User: How does this minibinder sit on its target, shikimate kinase from Candidatus Melainabacteria?

Target: MNKNIVLIGLMGSGKSTIGKCLAEKTSMEFFDTDELIIQKAGKPISKIFEDAGEPFFRDLESEAIEEVSKKQNAVISTGGGAVLRDENMENLKKSGILFFLQASPETLYERVKDDKSRPLLRGDDPAGILRRILIARTPFYEQANFNINTENSTVEQVCEEILRLYYGHSN

Starting binder: MSRREIRELLIAMLDIFDDRYEYALRDAARTGDPDAEERVERLSKLMKAIRRMLKRVEEEEEEEQ

Predicted complex (target, then binder):
């Protein structure tokens, strides 16, 4: 089988951790599109935003996604905003099987809450804010081939479920 | 614009700026660059202002019920 494994989801969903686990288990190459963007621009992403603005960053993001979508048998992690452009989703789906890493807003908050300075989460109801953001993004995440519930699951268990579905889907 | 519509706009703004905040924070951690740390501070202040507006909208809804 030569399709890519593509991970999407919100902060705290475990895209990078799960992605690295999958790459190790399968001996597939791991690509983080944010790292490719940094390489293309020769500077950190926040500097890209400051120097050239969001549309330019999003164009670089789409270029990185198009590039990794030409790979085969790779594990791909994308930035949180990547799903918001249709062309990105079309490219990722054409070459890969998309897995939405899902957890409740409460669980996502618990996974990231140690960063007390994070402005999004410092209000009275941070899980409520995450819930509203998740609802707004749901139409985009529902384009995934599979929903993977990570609630109360270990990294190993999530990886094994993804691989079971990946090899079963290819048949 | 209704209070519900204002609330949803403020949440969308927080979502957009949180993305930028995360990149600035990661860049500051990787490089130690004072410019990256300044971007973190500016985004933090902006998002705090947005959260205050959101809290006010939610409190006004509760008071009117």
């Amino acid at each position: 089988m030569n399709k890519n494994i593509v991970l999407i989801g919100l902060m705290g969903s475990g895209k990078s951790t799960i992605g690295k686990c999958l790459a190790e288990k399968t001996s597939m190459e791991f690509f983080d599109t944010d790292e490719l963007i940094i390489q293309k621009a020769g500077k950190p992403i926040s500097k890209i935003f400051e120097d050239a603005g969001e549309p330019f960053f999003r164009d670089l993001e789409s270029e990185a996604i198009e590039e990794v979508s030409k790979k085969q048998n790779a594990v791909i992690s994308t930035g949180g905003g990547a799903v918001l452009r249709d062309e990105n989703m079309e490219n990722l789906k054409k070459s890969g099987i998309l897995f939405f890493l899902q957890a409740s807003p409460e669980t996502l908050y618990e996974r990231v809450k140690d960063d007390k300075s994070r402005p999004l989460l410092r209000g009275d109801d941070p899980a409520g804010i995450l819930r509203r953001i998740l609802i707004a993004r749901t139409p985009f995440y529902e384009q995934a081939n599979f929903n993977i519930n990570t609630e109360n699951s270990t990294v190993e268990q999530v990886c094994e479920e993804i691989l079971r579905l990946y090899y079963g889907h290819s048949n | 614009m209704s209070r519900r519509e204002i609330r949803e706009l403020l949440i969308a703004m927080l979502d957009i700026f949180d993305d930028r905040y995360e990149y600035a924070l990661r860049d500051a951690a990787r490089t130690g660059d004072p410019d990256a740390e300044e971007r973190v501070e500016r985004l933090s202040k902006l998002m705090k202002a947005i959260r205050r507006m959101l809290k006010r909208v939610e409190e006004e809804e509760e008071e009117e019920q």

Reply: All structures and binding changes here are computed predictions, with no laboratory measurement behind them. Binder helix 1 makes most of the contacts. Its Y23 lies among target I45, F49 and F57 and hydrogen-bonds to target D34, while its D27 hydrogen-bonds to target I45 and S46. Binder D15, D19 and R26 form salt bridges with target R137, R58 and D34, respectively. Helix 2 adds bridges to target E50, D124 and R132.

User: With that design as the parent, what do R26E and E41D do?

Reply: They are predicted to be deleterious, and the variant cannot be placed reliably. R26E puts an acid where the binder paired with target D34, which may cause repulsion. Binder E41, in helix 2, had no lasting contact to lose.

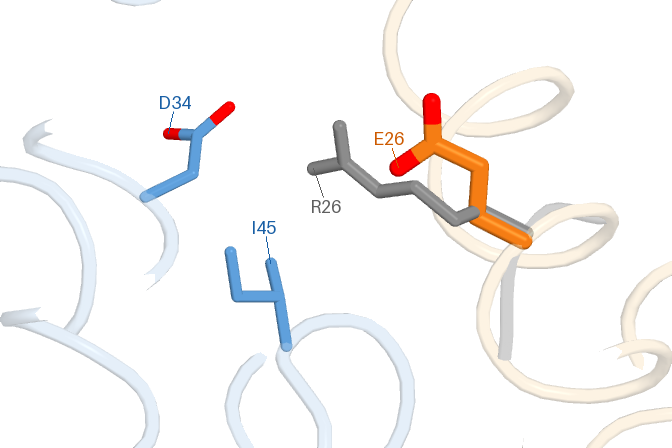
R26E near target D34 and I45, overlaid on the parent's pose, with the old side chain gray, the new one orange and target residues blue. In every panel, a dashed line is a polar contact in that particular model; the text follows the consensus of the predictions, so the two can differ.

User: What about Y23R and D27N?

Reply: The calculation disfavors them, leaving the binding mode uncertain. Arginine probably suits the greasy target patch of I45, F49 and F57 less than a ring does, and asparagine lacks the charge that may strengthen binder D27's hydrogen bonds.

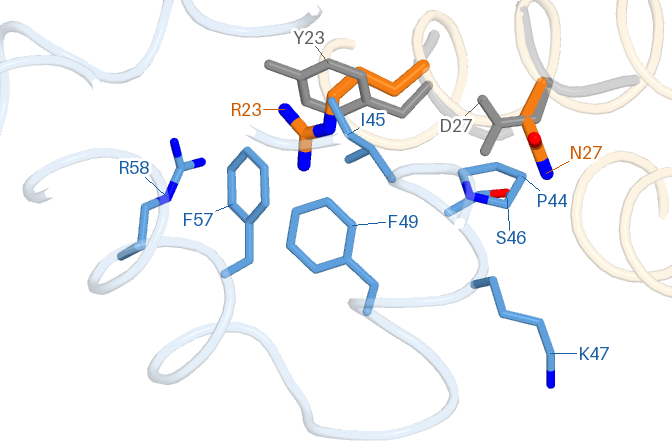
Y23R and D27N on the parent's pose, near target I45, S46, F49 and F57.

User: And I11F, R20H and L25S?

Reply: The modelled interaction gets much stronger, and this variant becomes the parent. All three are in helix 1. Binder I11 reached only target R132, whereas the larger F11 also covers I133 and A136. Binder H20 gives up arginine's bridge to target E54 but hydrogen-bonds to the S46 backbone and rests against F49 and E50. Binder S25 drops a marginal contact with target D115. The pose also shifts, so no single replacement can take the credit.

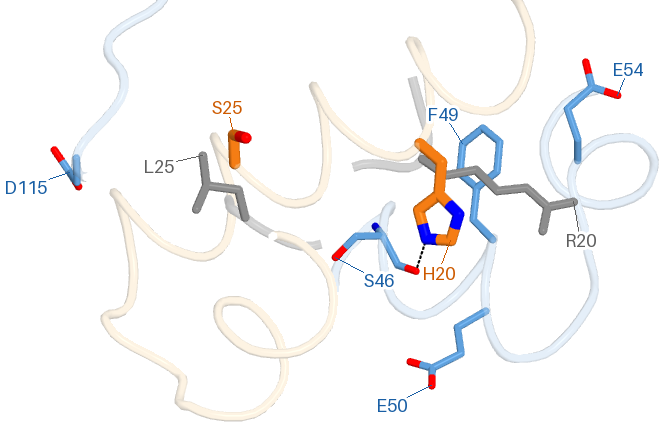
R20H and L25S with target S46, F49, E50, E54 and D115.

User: How do D19N, Y23F and R51N fare?

Reply: They are predicted to be strongly deleterious, with no dependable pose. Binder D19 loses the charge that paired it with target R58 and R137, and Y23 loses the hydroxyl available to target D34. Binder R51, in helix 2, had leaned on target I129. Any of these changes could matter.

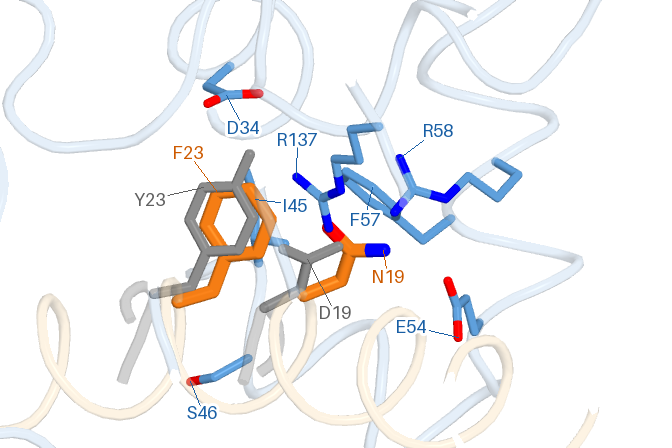
Y23F and D19N with target D34, F57, R58 and R137.

User: What happens with L14I, D15E and E58L?

Reply: The modelled interaction becomes much weaker. Binder D15 touched target I133 and bridged to R137, but the longer glutamate only grazes A136 and R137, suggesting that reach matters as well as charge. In helix 2, L58 cannot keep the bridge to target R132. Binder I14 loses a faint contact with target I129.

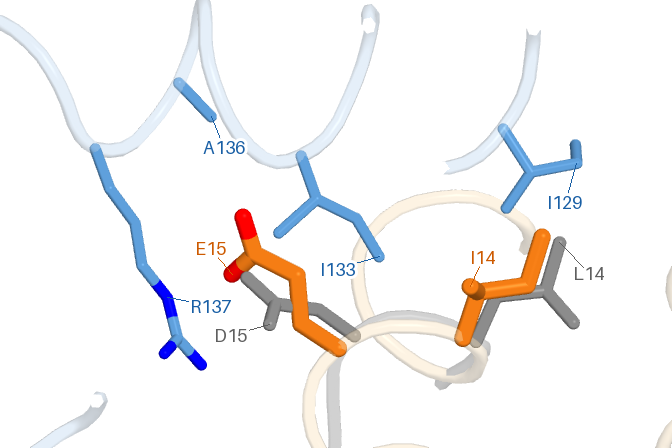
D15E and L14I with target I129, I133, A136 and R137.

User: And L14I with R39P and L54M?

Reply: This set is strongly disfavored. Binder R39 hydrogen-bonded to target S46 and bridged to E50, whereas proline hardly reaches E50 and may distort helix 2. Binder H20 also leaves target S46. Binder positions 14 and 54 remain marginal contacts.

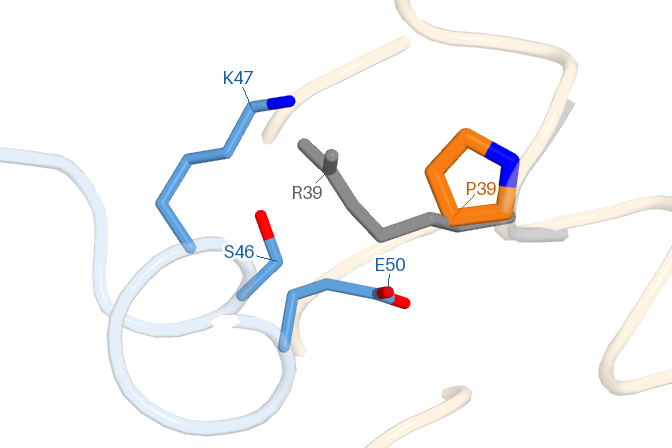
R39P with target S46, K47 and E50.

User: What about D18V, R26E and E58D?

Reply: The predicted effect is deleterious. In helix 1, V18 keeps aspartate's contact with target I133. Binder E26 forfeits the bridge to target D34, and the shorter D58 only brushes target R132. The lost bridges are a plausible cause.

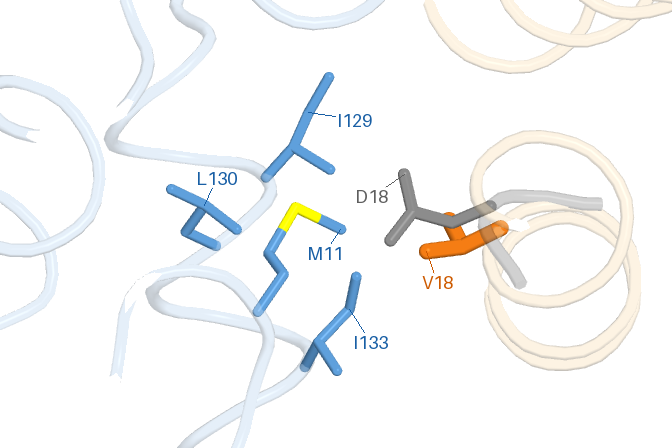
D18V with target M11, I129, L130 and I133.

User: D27Q and R39K?

Reply: The calculation strongly disfavors the pair and settles on no pose. Glutamine is longer and uncharged, so it may miss binder D27's hydrogen bonds to target S46. Lysine keeps binder R39's charge but offers fewer hydrogen-bonding options, with positive target K47 close by.

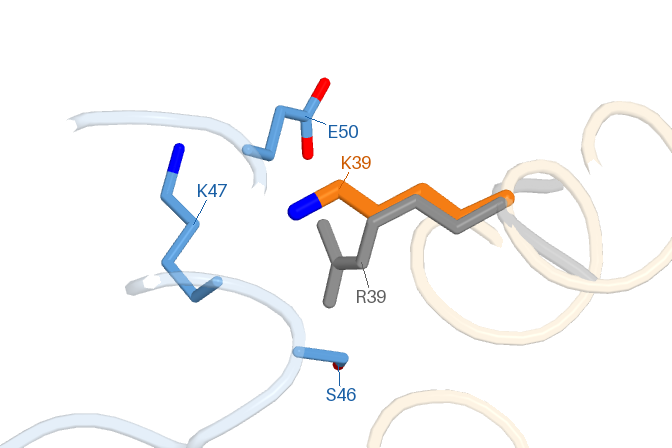
R39K on the parent's pose, near target S46, K47 and E50.

User: What if R39K comes with Y21R and E58Y?

Reply: The modelled interaction is much weaker, and the placement is unreliable. Binder Y21 had no persistent contact in this parent, so contacts say little about it. E58Y removes the acid facing target R132, and the share due to R39K is unresolved.

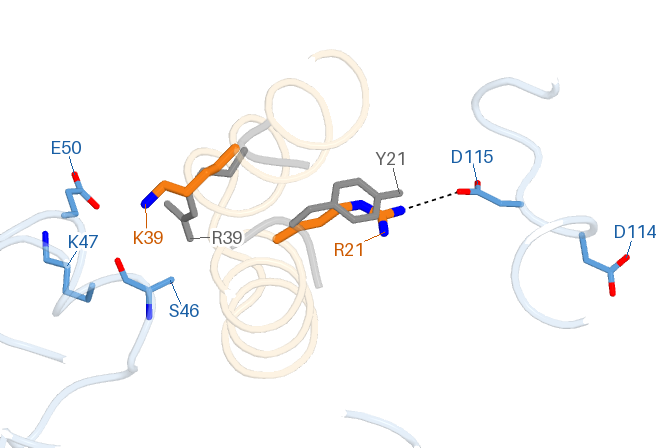
R39K and Y21R with target S46, K47, E50, D114 and D115.

User: How about A24G, D27L and K48W?

Reply: They are predicted to be highly deleterious, with no trustworthy pose. Leucine's side chain cannot make binder D27's hydrogen bonds to target S46, and glycine may loosen helix 1. Binder K48, in helix 2, only skimmed target P119.

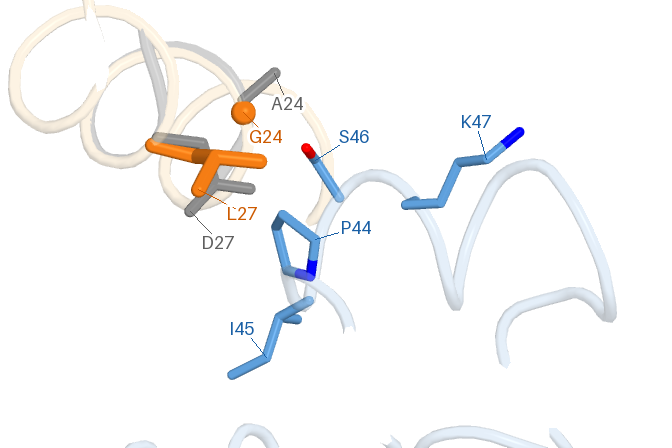
D27L and A24G on the parent's pose, near target P44, I45, S46 and K47.

User: And D15W, R30N and L54Y?

Reply: The calculation disfavors these heavily. Binder W15 spreads over target L84, I133, A136, R137 and F140, and binder Y54 gains a hydrogen bond to target R132. However, the bridges from binder D15 to target R137 and binder R30 to target E35 disappear, and binder H20 leaves target S46. The added surface apparently does not compensate.

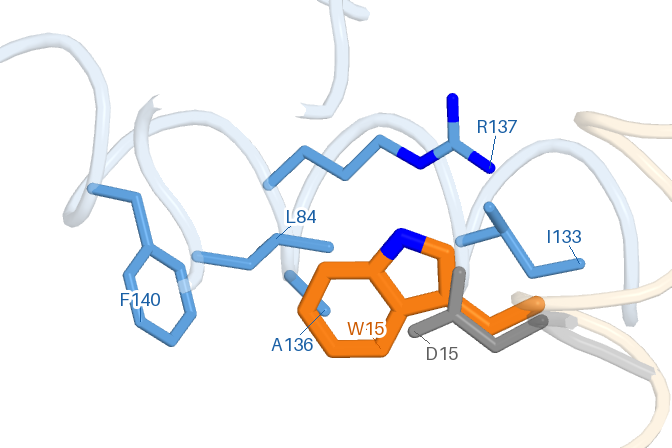
D15W with target L84, I133, A136, R137 and F140.

User: What do E22Y, R39N and R51Y do?

Reply: They are predicted to be neutral, so the parent stays. In helix 1, Y22 touches target M11 as glutamate did. Binder N39 trades the bridge to target E50 for a hydrogen bond, and binder Y51 adds hydrogen bonds to target D125 and R132. Binder H20 loses target S46, so gains and losses may cancel.

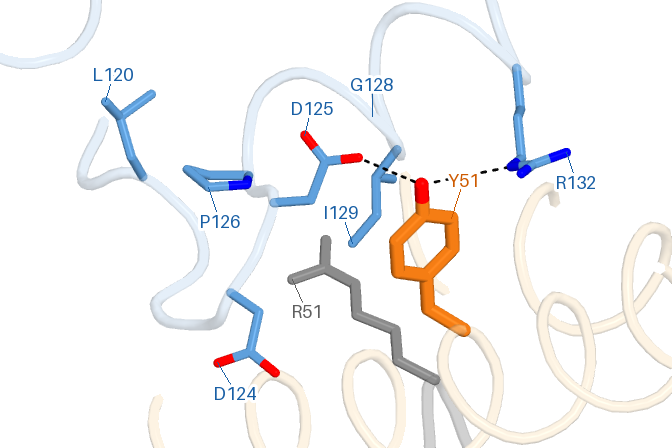
R51Y with target D125, I129 and R132.

User: And E22D, E37A and K48G?

Reply: The modelled interaction weakens. Binder D22 leaves target M11 for a bridge to R118, while binder D19 loses its bridge to target R137. The helix 2 replacements remove little direct contact, though glycine may destabilize that helix.

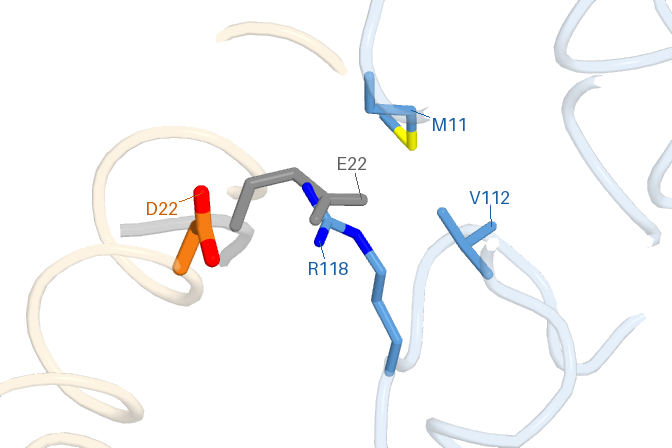
E22D with target M11, V112 and R118.

User: What about E22S, A36I and R51Q?

Reply: The calculation favors this variant, making it the new parent. Binder S22 stays against target M11, and the larger I36 in helix 2 reaches target K47, which alanine did not. Binder Q51 keeps target I129 and hydrogen-bonds to R132, perhaps a better neighbor for it than another arginine. Binder Y21 and S25 also gain hydrogen bonds to the backbone of target L120 and S117, respectively.

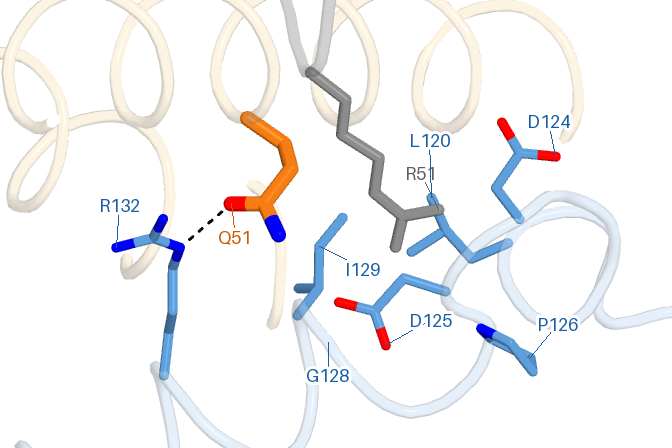
R51Q with target L120, D125, I129 and R132.

User: How do F11L, L14G and E58K fare?

Reply: They are predicted to be strongly deleterious. The smaller binder L11 and G14 lose the target surface formed by I129, R132, I133 and A136, and binder K58 cannot pair with the positive target R132. The pose moves, and binder D15 loses its bridge to target R137.

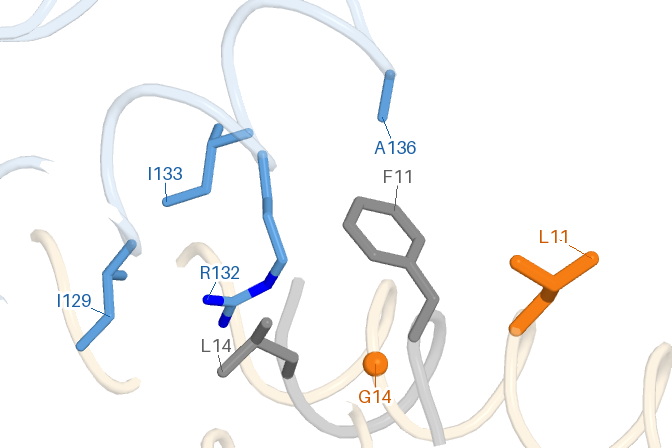
F11L and L14G with target I129, R132, I133 and A136.

User: Y23E, A24G and M47D?

Reply: The modelled interaction gets far weaker, and no clear pose emerges. Binder Y23 lay against target I45, F49 and F57, and M47 in helix 2 against target L120 and I129. Acids probably suit neither nonpolar site, and binder E23 could repel target D34.

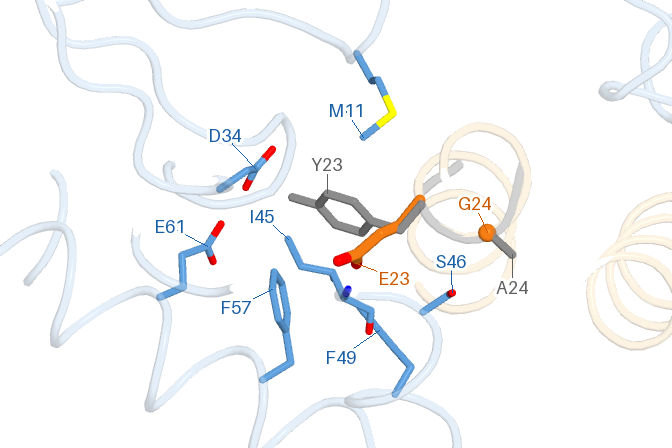
Y23E and A24G on the parent's pose, near target D34, I45, F49 and F57.

User: What about D18V with R39M?

Reply: The pair is predicted to be beneficial and is carried forward as the parent. Binder V18 offers target I133 a nonpolar neighbor in place of an acid. Binder M39 gives up the bridge to target E50 but lies along S46 and E50, and binder H20 regains its hydrogen bond to the target S46 backbone. D18V also appeared in a disfavored variant, so its own contribution is uncertain.

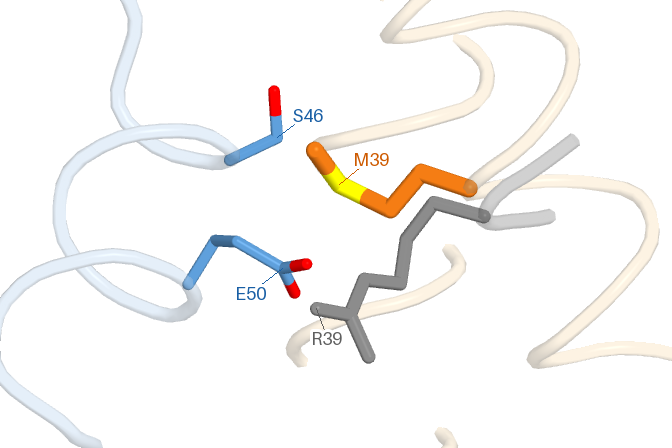
R39M with target S46 and E50.

User: And Y21F with M47A?

Reply: The calculation disfavors them. Binder F21 still touches the target loop at P119 and L120, but lacks the hydroxyl for a hydrogen bond to the P119 backbone. Binder A47 scarcely reaches target L121, which methionine covered. Both likely loosen the hold on this loop.

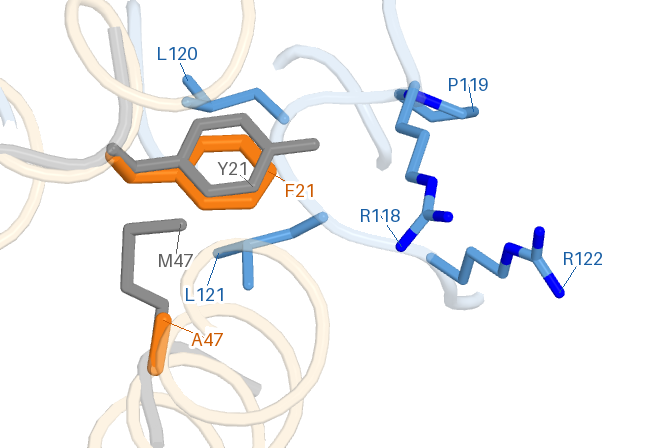
Y21F and M47A with target P119, L120 and L121.

User: What do D19Q, H20M and R26D do?

Reply: The modelled interaction weakens sharply. Binder Q19 keeps only a hydrogen bond to target R58 where aspartate bridged R58 and R137. Binder M20 retains target F49 but loses S46 and E50, and binder D26 loses the bridge to target D34. Several polar anchors go at once, which probably explains the drop.

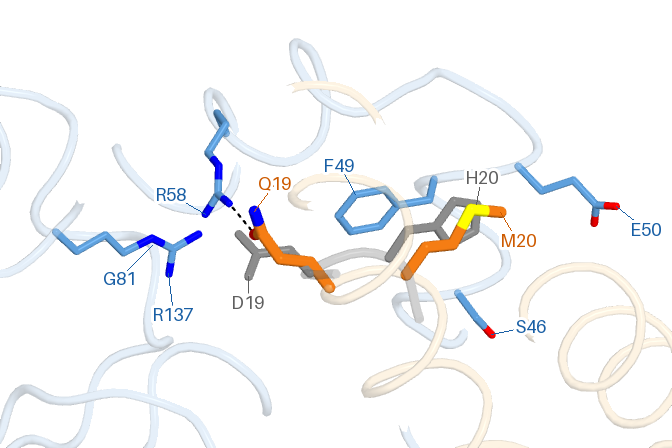
D19Q and H20M with target S46, F49, E50, R58 and R137.

User: Which design comes out best overall?

Reply: The one carrying I11F, D18V, R20H, E22S, L25S, A36I, R39M and R51Q. It is strongly favored over the start, and its interface is predicted with confidence.

Final binder: MSRREIRELLFAMLDIFVDHYSYASRDAARTGDPDIEEMVERLSKLMKAIQRMLKRVEEEEEEEQ

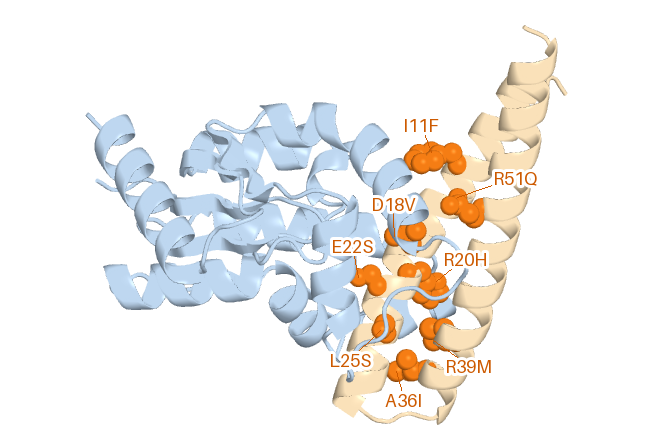
The final complex, with the target pale blue, the binder pale orange and side chains that differ from the start as orange spheres.

User: So what does this target want from a binder?

Reply: Replacements always came in groups, so conclusions about single positions are inferences. The predictions favor nonpolar binder side chains against target I129, I133 and A136, namely F11, L14 and V18. They favor Y23 at the target's I45, F49 and F57 patch, H20 and D27 hydrogen-bonding to target S46, and Y21 and M47 against the target's P119 to L121 loop.

Complementary charges surround these contacts: binder D15 and D19 for target R137 and R58, R26 for target D34, R30 for target E35, and E58 for target R132. Binder position 39 need not be charged, since methionine appears in the best design and asparagine in a neutral variant. Uncharged S22, I36 and Q51 also suit the modelled interface.

The predictions argue against acids at binder positions 23, 26 and 47, changing the length or charge of the anchoring aspartates, putting glycine or proline in the helices, and trading salt bridges for bulk.